# Designing a minibinder against a probable molybdenum cofactor guanylyltransferase from Flavobacterium

Target sequence: MNITGYILAGGKSSRMGVEKGLLLLNNIPFIKCIKDALDPICNTIQVITSNLEYKRMGFYTIEDLIKEKGPVGGIYTALSCSKTPYTIIVSVDTPLITTELMEILIKNHIDKSSSITIFGNEQSDNPLIGIYNTDLKIVFKEAIVSNTLQLRKVLKNIKTRRIAIPEGFQYQLQNINTKEEYKIIVNQFTDKNAN

Starting binder sequence: NELEILKRAWEELFEDFREARRDPSISARELLELLRQDYEVALDRYFELGDELSEEEWQEYEEFQNRQMREVWEVFEELRREARRERQ

Here is the predicted structure of the unmutated complex.
Amino acid sequence: MNITGYILAGGKSSRMGVEKGLLLLNNIPFIKCIKDALDPICNTIQVITSNLEYKRMGFYTIEDLIKEKGPVGGIYTALSCSKTPYTIIVSVDTPLITTELMEILIKNHIDKSSSITIFGNEQSDNPLIGIYNTDLKIVFKEAIVSNTLQLRKVLKNIKTRRIAIPEGFQYQLQNINTKEEYKIIVNQFTDKNAN
Amino acid sequence: NELEILKRAWEELFEDFREARRDPSISARELLELLRQDYEVALDRYFELGDELSEEEWQEYEEFQNRQMREVWEVFEELRREARRERQ
Repeated sequence: MNITGYILAGGKSSRMGVEKGLLLLNNIPFIKCIKDALDPICNTIQVITSNLEYKRMGFYTIEDLIKEKGPVGGIYTALSCSKTPYTIIVSVDTPLITTELMEILIKNHIDKSSSITIFGNEQSDNPLIGIYNTDLKIVFKEAIVSNTLQLRKVLKNIKTRRIAIPEGFQYQLQNINTKEEYKIIVNQFTDKNAN
Repeated sequence: NELEILKRAWEELFEDFREARRDPSISARELLELLRQDYEVALDRYFELGDELSEEEWQEYEEFQNRQMREVWEVFEELRREARRERQ
């Protein structure tokens, strides 16, 4: 595989006050749900975090190379550590992603001219579910040096392909950021009689 | 106090697990469902009471809760494997 996967699980979520990757969905932690979706398509997967519990759970973890730079810093860390031409970046906030969804990103990115492929359009996209050319690390380093920490601003000058979300897949891009959002998702996924 | 209430909810989860585990008539699937319910209660208590913690209490509880959530997952993993074997 020519793809390394990174799960961004950094930063404290003061809105929920819990470590999101450890929350259970259908008895499985968010972090495990995401790793399982990436396992078939990535040669390695690392979690970008300072929380020691992920390492204790058996995940490969790394800390941000440059602290307190938000998602721009997390992406820079992923691109700097990746040893493959393509790097998948997924936030812990989106635990519902599937391998099938990510394969759509890969098919639309590999051997194309775009440096980034993500879902959505210019008004509404999700760059923290995406495939990035690994050579973009210099662009993200320059953004950090110039203190340009808004991800949208960094992406303005990067050739980014935005693709439509296939019918029936919209729910997989849900961000879980509040207690209310979490309870809604848990209710939707109350044990489908997990076979 | 609130910190004590929050911690107690997790302790009761593990007490319930140990008690139910001693009953051979309770299957791994049933035990998973029991613990899932206790897990939800523990999180609901935090969502209800967490804002009442002082900053120092919140930092203590966050560390404690992270450990409890990891340990719950480890138990769930073992039970999930056991439940799969029971179906086969």

All structures and binding outcomes here were computed rather than measured.

## Trial 1: R36N and R70E

The starting design served as the reference, meaning the best design so far. Its R36 lay against target N27, while R70 formed a salt bridge with target E53 and packed against R56 and M57. Changing them to asparagine and glutamate was strongly disfavored by the calculation, and no reliable bound structure emerged. Placing a negative charge beside E53 was a plausible cause, though R36N may have contributed.

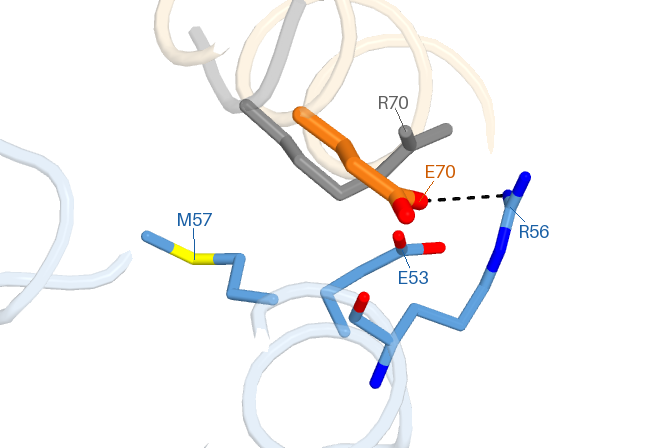
R70E near target E53, R56 and M57, with the old side chain in gray, the new one in orange and target residues in blue. In every panel, a dashed line is a polar contact in that particular model; some don't hold up in repeat predictions, and the text doesn't count them.

## Trial 2: F47M and E62F

Binder F47, in helix 2, rested on target K179 and hydrogen-bonded to it through its own backbone. E62, in helix 3, only grazed target K12. With methionine and phenylalanine in their places, the design was expected to be a much weaker binder, and its placement was uncertain. Flexible methionine may have been a poor substitute for a flat ring, but the added bulk at 62 was also a suspect.

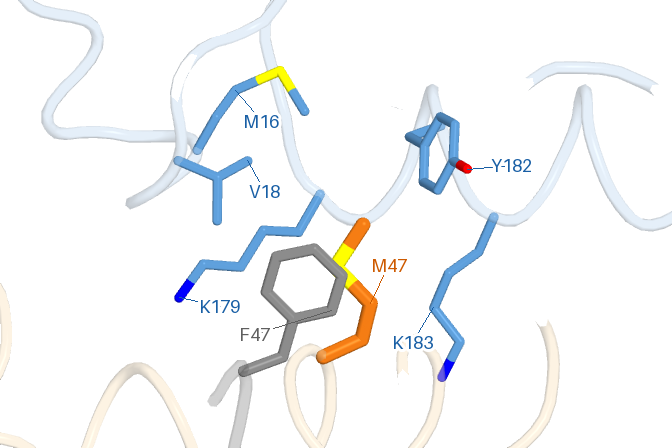
F47M with target M16, V18, K179, Y182 and K183.

## Trial 3: R70Q and R87K

This trial neutralized binder R70, the partner of target E53, and swapped R87, which had no lasting target contact, for lysine. The pair was predicted to be highly deleterious and gave no dependable complex. Since R87K was a conservative change away from the interface, the likelier cause was glutamine's inability to form the salt bridge.

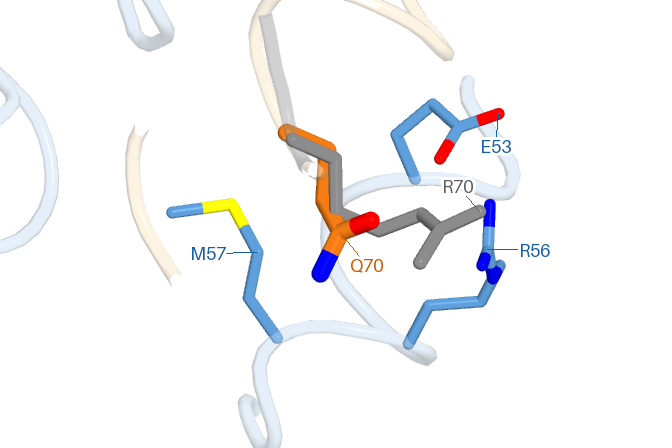
R70Q with target E53, R56 and M57.

## Trial 4: Y39E and E74M

Binder Y39, in helix 2, packed against target L24 and hydrogen-bonded to its backbone, whereas E74 merely brushed target R56. The calculation disfavored replacing them with glutamate and methionine, and could not place the binder with confidence. Glutamate probably lacked both the reach and the nonpolar surface that tyrosine offered this leucine-rich stretch.

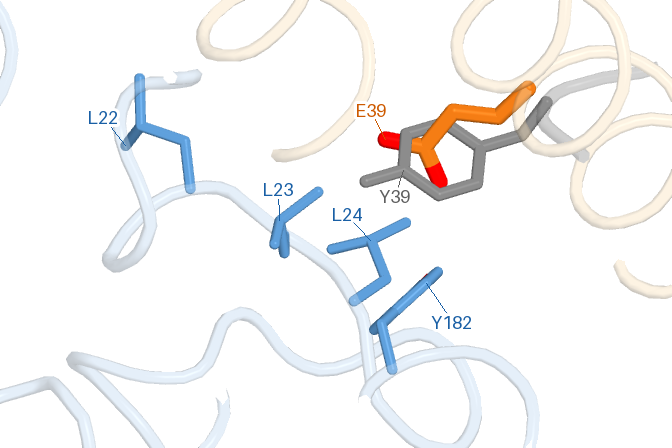
Y39E with target L22, L23, L24 and Y182.

## Trial 5: L32F and F47I

Binder L32, in faint contact with target N27, became phenylalanine, and F47, lying on target K179, became isoleucine. A weaker binder was expected, again without a trustworthy bound structure. Isoleucine kept position 47 hydrophobic, hinting that size or ring shape mattered too, although L32F could not be ruled out.

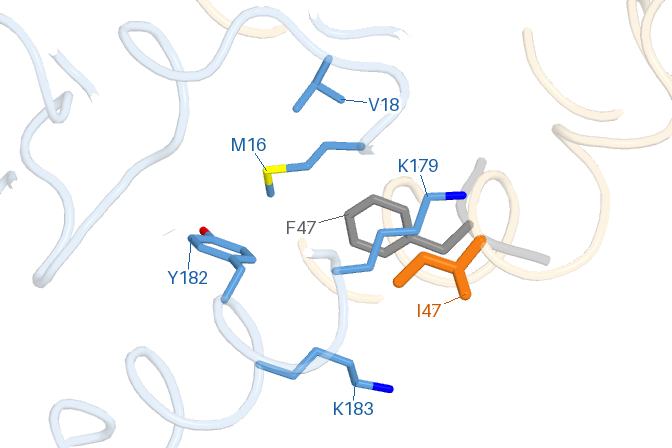
F47I with target M16, V18, K179, Y182 and K183.

## Trial 6: N66S and R80S

Two binder residues in helix 3 became serine: N66, which leaned on target L22, and R80, which hydrogen-bonded to the backbone of target N27. This design was favored by the calculation and became the reference.

S66 formed a hydrogen bond with target N51. S80 had no stable contact, and binder R36 also let go of N27, so those arginine contacts appeared dispensable. A small hydroxyl may have fitted better beside N51, but neither change was tested alone.

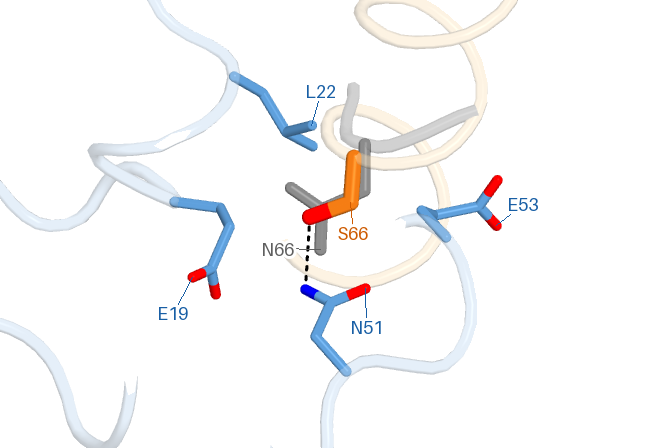
N66S with target E19, L22, N51 and E53.

## Trial 7: E40T and R70W

Binder E40 had no consistent partner and became threonine. R70, paired with target E53 but also close to the positive R56, became tryptophan. The predicted effect was severely deleterious.

W70 still packed against target R56 and M57, but the salt bridge was gone. So were the bond from binder S66 to target N51 and the contact between binder W73 and target M57. Packing alone apparently could not replace the charge pairing.

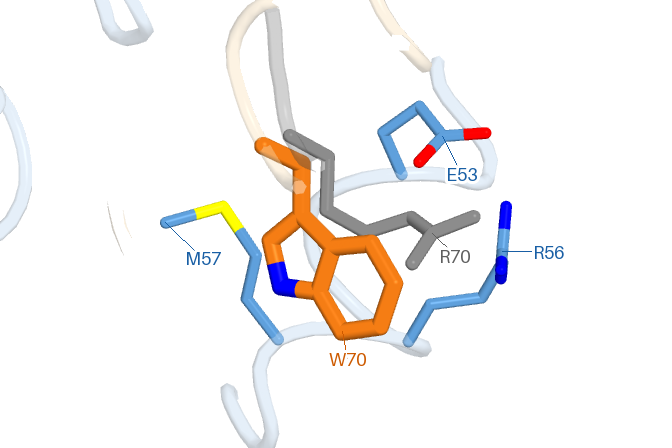
R70W with target E53, R56 and M57.

## Trial 8: W58F and S66D

Binder W58, which only skimmed target G17, shrank to phenylalanine, and S66, bonded to target N51, became aspartate. The calculation heavily disfavored the result and found no convincing binding position. Aspartate would have sat near target E19 and E53, making charge repulsion a reasonable explanation.

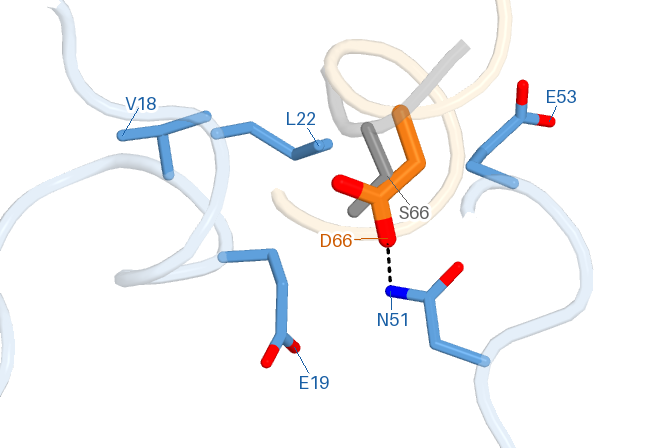
S66D with target V18, E19, L22, N51 and E53.

## Trial 9: Y39F and R70D

These changes removed the hydroxyl from binder Y39, which bonded to the backbone of target L24, and reversed the charge of R70 opposite target E53. The variant was expected to be a far weaker binder, and its complex was unreliable. Every replacement of R70 had now fared very poorly, pointing to a need for positive charge there, though the missing hydroxyl may have added to the cost.

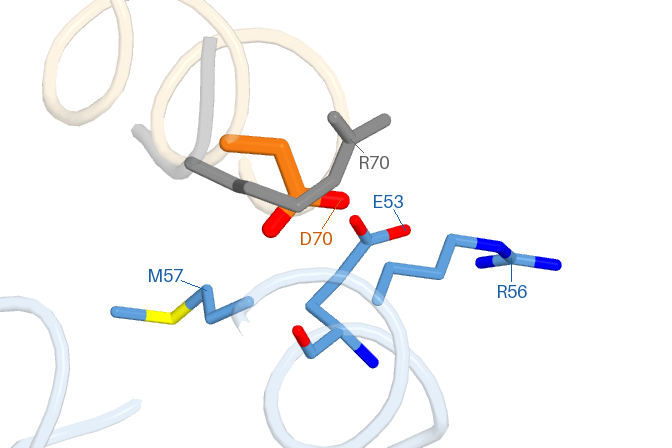
R70D, laid onto the earlier design's pose, with target E53, R56 and M57.

## Trial 10: E48R and M69I

Binder E48, which made no regular target contact, became arginine. M69, nestled against target L22 and L23 from helix 3, became isoleucine. Together they were predicted to be deleterious.

R48 found no partner, and I69 touched target L22 and L24 instead of L23. A new hydrogen bond from binder R36 to target N27 did not make up the difference. The shorter, branched isoleucine perhaps followed the leucine surface less well than methionine.

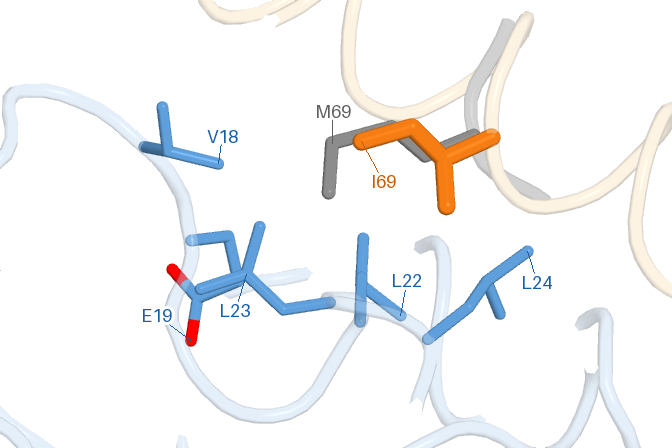
M69I with target V18, E19, L22, L23 and L24.

## Trial 11: F47Q and R67K

Glutamine replaced binder F47 against target K179, and lysine replaced R67, which lightly touched target E53. This combination was disfavored by the calculation.

K67 behaved much like the arginine, but Q47 managed only a glancing contact with target M16. Neighboring binder Y46 lost its hydrogen bond to the backbone of target G17 and its packing on V18, although binder D44 gained a salt bridge with target K179. The ring at 47 may have helped seat this part of helix 2.

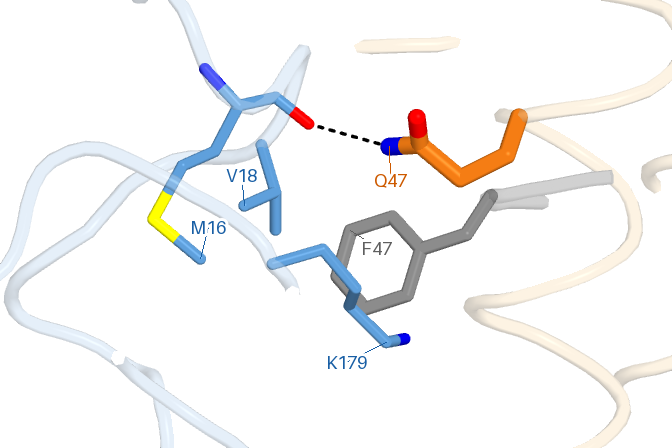
F47Q with target M16, V18 and K179.

## Trial 12: E62M and Q65R

Binder E62 had no persistent contact in the reference, and Q65 just reached target G17 and V18. Changing them to methionine and arginine gave a design expected to be a much weaker binder, with no credible bound structure. Such sparse contacts did not explain the size of the loss.

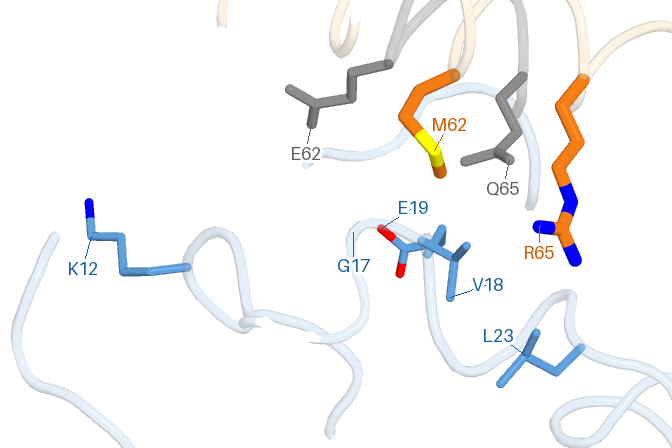
E62M and Q65R with target K12, G17, V18, E19 and L23.

## Trial 13: E12Q and F76I

Binder E12, in helix 1 and out of contact with the target, became glutamine. F76, in helix 3 against target L24 and N27, became isoleucine. The changes were predicted to be beneficial, and both were carried into the new reference.

Q12 remained unengaged, and I76 kept only the N27 contact. Binder Y39 gained a hydrogen bond to the backbone of target L22. The smaller side chain may have let the helices settle closer, though the altered charge at 12 could also have helped.

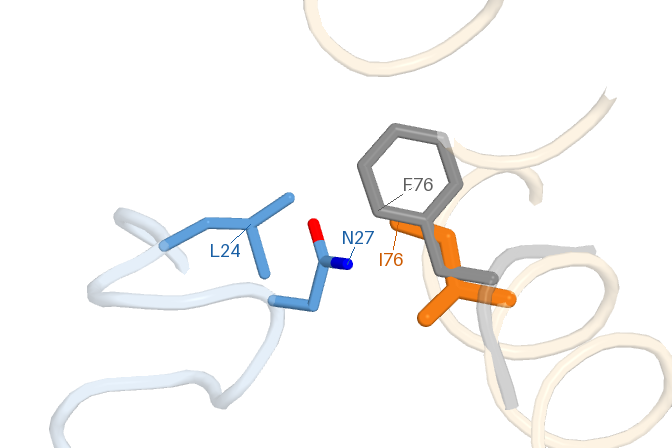
F76I with target L24 and N27.

## Trial 14: R36H and Y39A

Binder R36, by now without a steady partner, became histidine. Y39, which packed on target L24 and bonded to the backbone at L22 and L24, became alanine. The calculation disfavored this by a wide margin.

H36 only grazed target N27, and A39 held no lasting contact. Losing the tyrosine's ring and hydroxyl together was the probable reason.

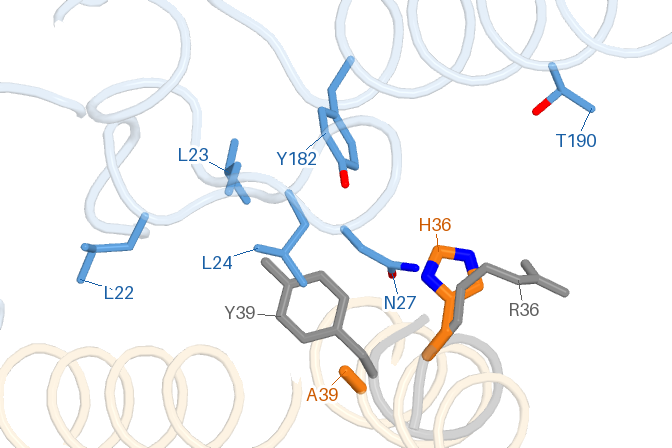
Y39A and R36H with target L22, L23, L24, N27, Y182 and T190.

## Trial 15: W58K and R67E

In this reference, binder W58 lay against target K12 and G17, and R67 against target E53. Their replacement by lysine and glutamate was predicted to be roughly neutral, so the reference stayed.

K58 left the interface, while E67 still packed against E53. Binder Y39 traded its bond to target L22 for one to Y182, and binder E62 bonded to target S13. Either both positions were tolerant or the gains and losses offset each other.

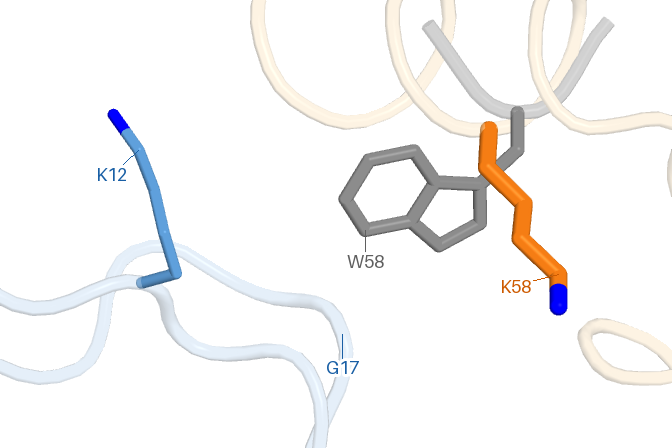
W58K with target K12 and G17.

## Trial 16: E40H and F47W

Both changes lay in binder helix 2, where E40 had a marginal contact with target V186 and F47 packed against target M16 and K179. The variant was expected to be a stronger binder and took over as the reference.

H40 packed against target Y182 and V186. W47 hydrogen-bonded to the backbone of target M16 and spread across V18, K179, Y182 and K183. Tryptophan offers an NH donor and a broad face suited to the nonpolar stems of lysines. That fitted the poorer results with nonaromatic residues at 47, but H40 may have shared the credit.

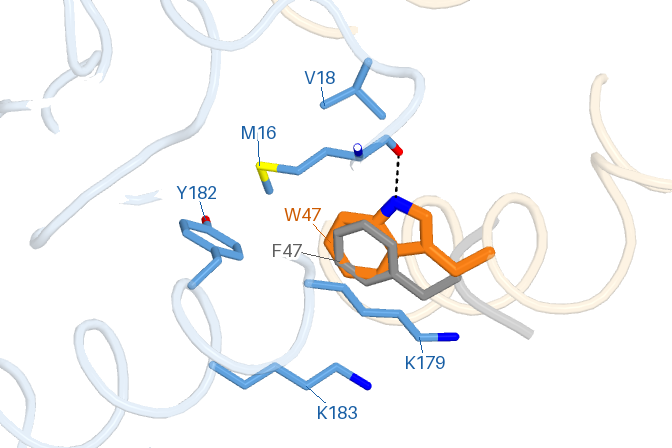
F47W with target M16, V18, K179, Y182 and K183.

## Trial 17: E48A and R67K

Binder E48, still without a partner, became alanine, and R67, resting on target E53, became lysine. The calculation showed no real preference, and neither change was kept. A48 stayed clear of the target and K67 touched E53 only lightly. This suggested that F47Q had caused most of the loss in trial 11.

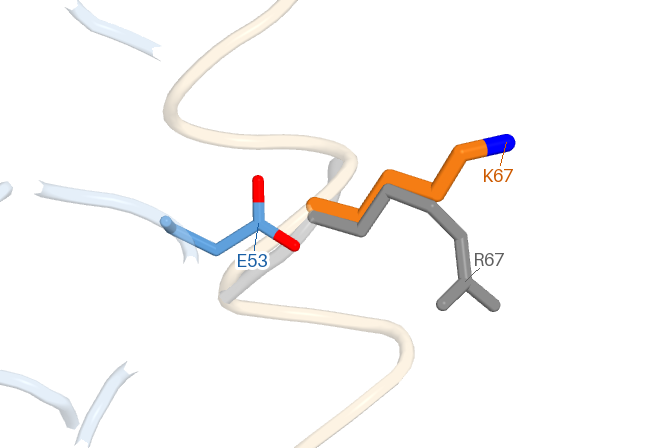
R67K with target E53.

## Trial 18: R36V and Y39F

Valine replaced the unengaged binder R36, and phenylalanine replaced Y39, which bonded to the target backbone at L22 and L24. The pair was predicted to be deleterious.

V36 packed against target N26 and N27, and F39 against V18, L23 and L24, but the backbone hydrogen bonds vanished. The added packing seemingly could not compensate for the hydroxyl, consistent with every other trial that replaced Y39.

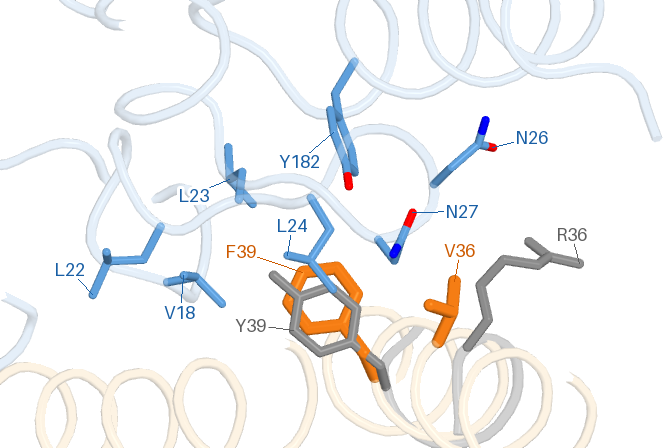
Y39F and R36V with target V18, L22, L23, L24, N26, N27 and Y182.

## The best design

The best design came from trial 16 and carried E12Q, E40H, F47W, N66S, F76I and R80S. It was expected to be a much stronger binder than the start, and its interface was modelled with confidence.

Final binder sequence: NELEILKRAWEQLFEDFREARRDPSISARELLELLRQDYHVALDRYWELGDELSEEEWQEYEEFQSRQMREVWEVIEELSREARRERQ

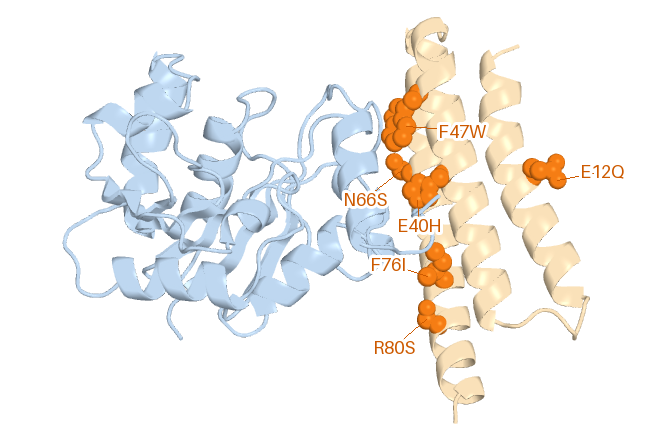
The final complex, with the target in pale blue, the binder in pale orange and side chains that differ from the start as orange spheres.

## What the predictions favored for this target

On binder helix 2, the predictions favored tyrosine at 39, with a hydroxyl for the target backbone at L22 and L24, and a large aromatic at 47, preferably tryptophan, between target M16, V18 and the K179–K183 stretch. Histidine at 40 accompanied that tryptophan and covered target Y182 and V186.

On helix 3, they favored arginine at 70 opposite target E53, a small neutral serine at 66 beside N51, and methionine at 69 against L22 and L23. Isoleucine sufficed at 76, and positions 58, 67 and 80 appeared forgiving.

Binder L43, D44, Y46 and W73 also supported the modelled interface, against target L23, K183, G17 and the P29/K32/M57 patch respectively, but were never varied.

The changes to avoid were acids at 66 or 70, neutral replacements for R70, loss of the hydroxyl at 39, nonaromatic residues at 47, and the E62M/Q65R pair. Because every trial combined two changes, these single-position preferences remained inferences, best supported at 39, 47 and 70.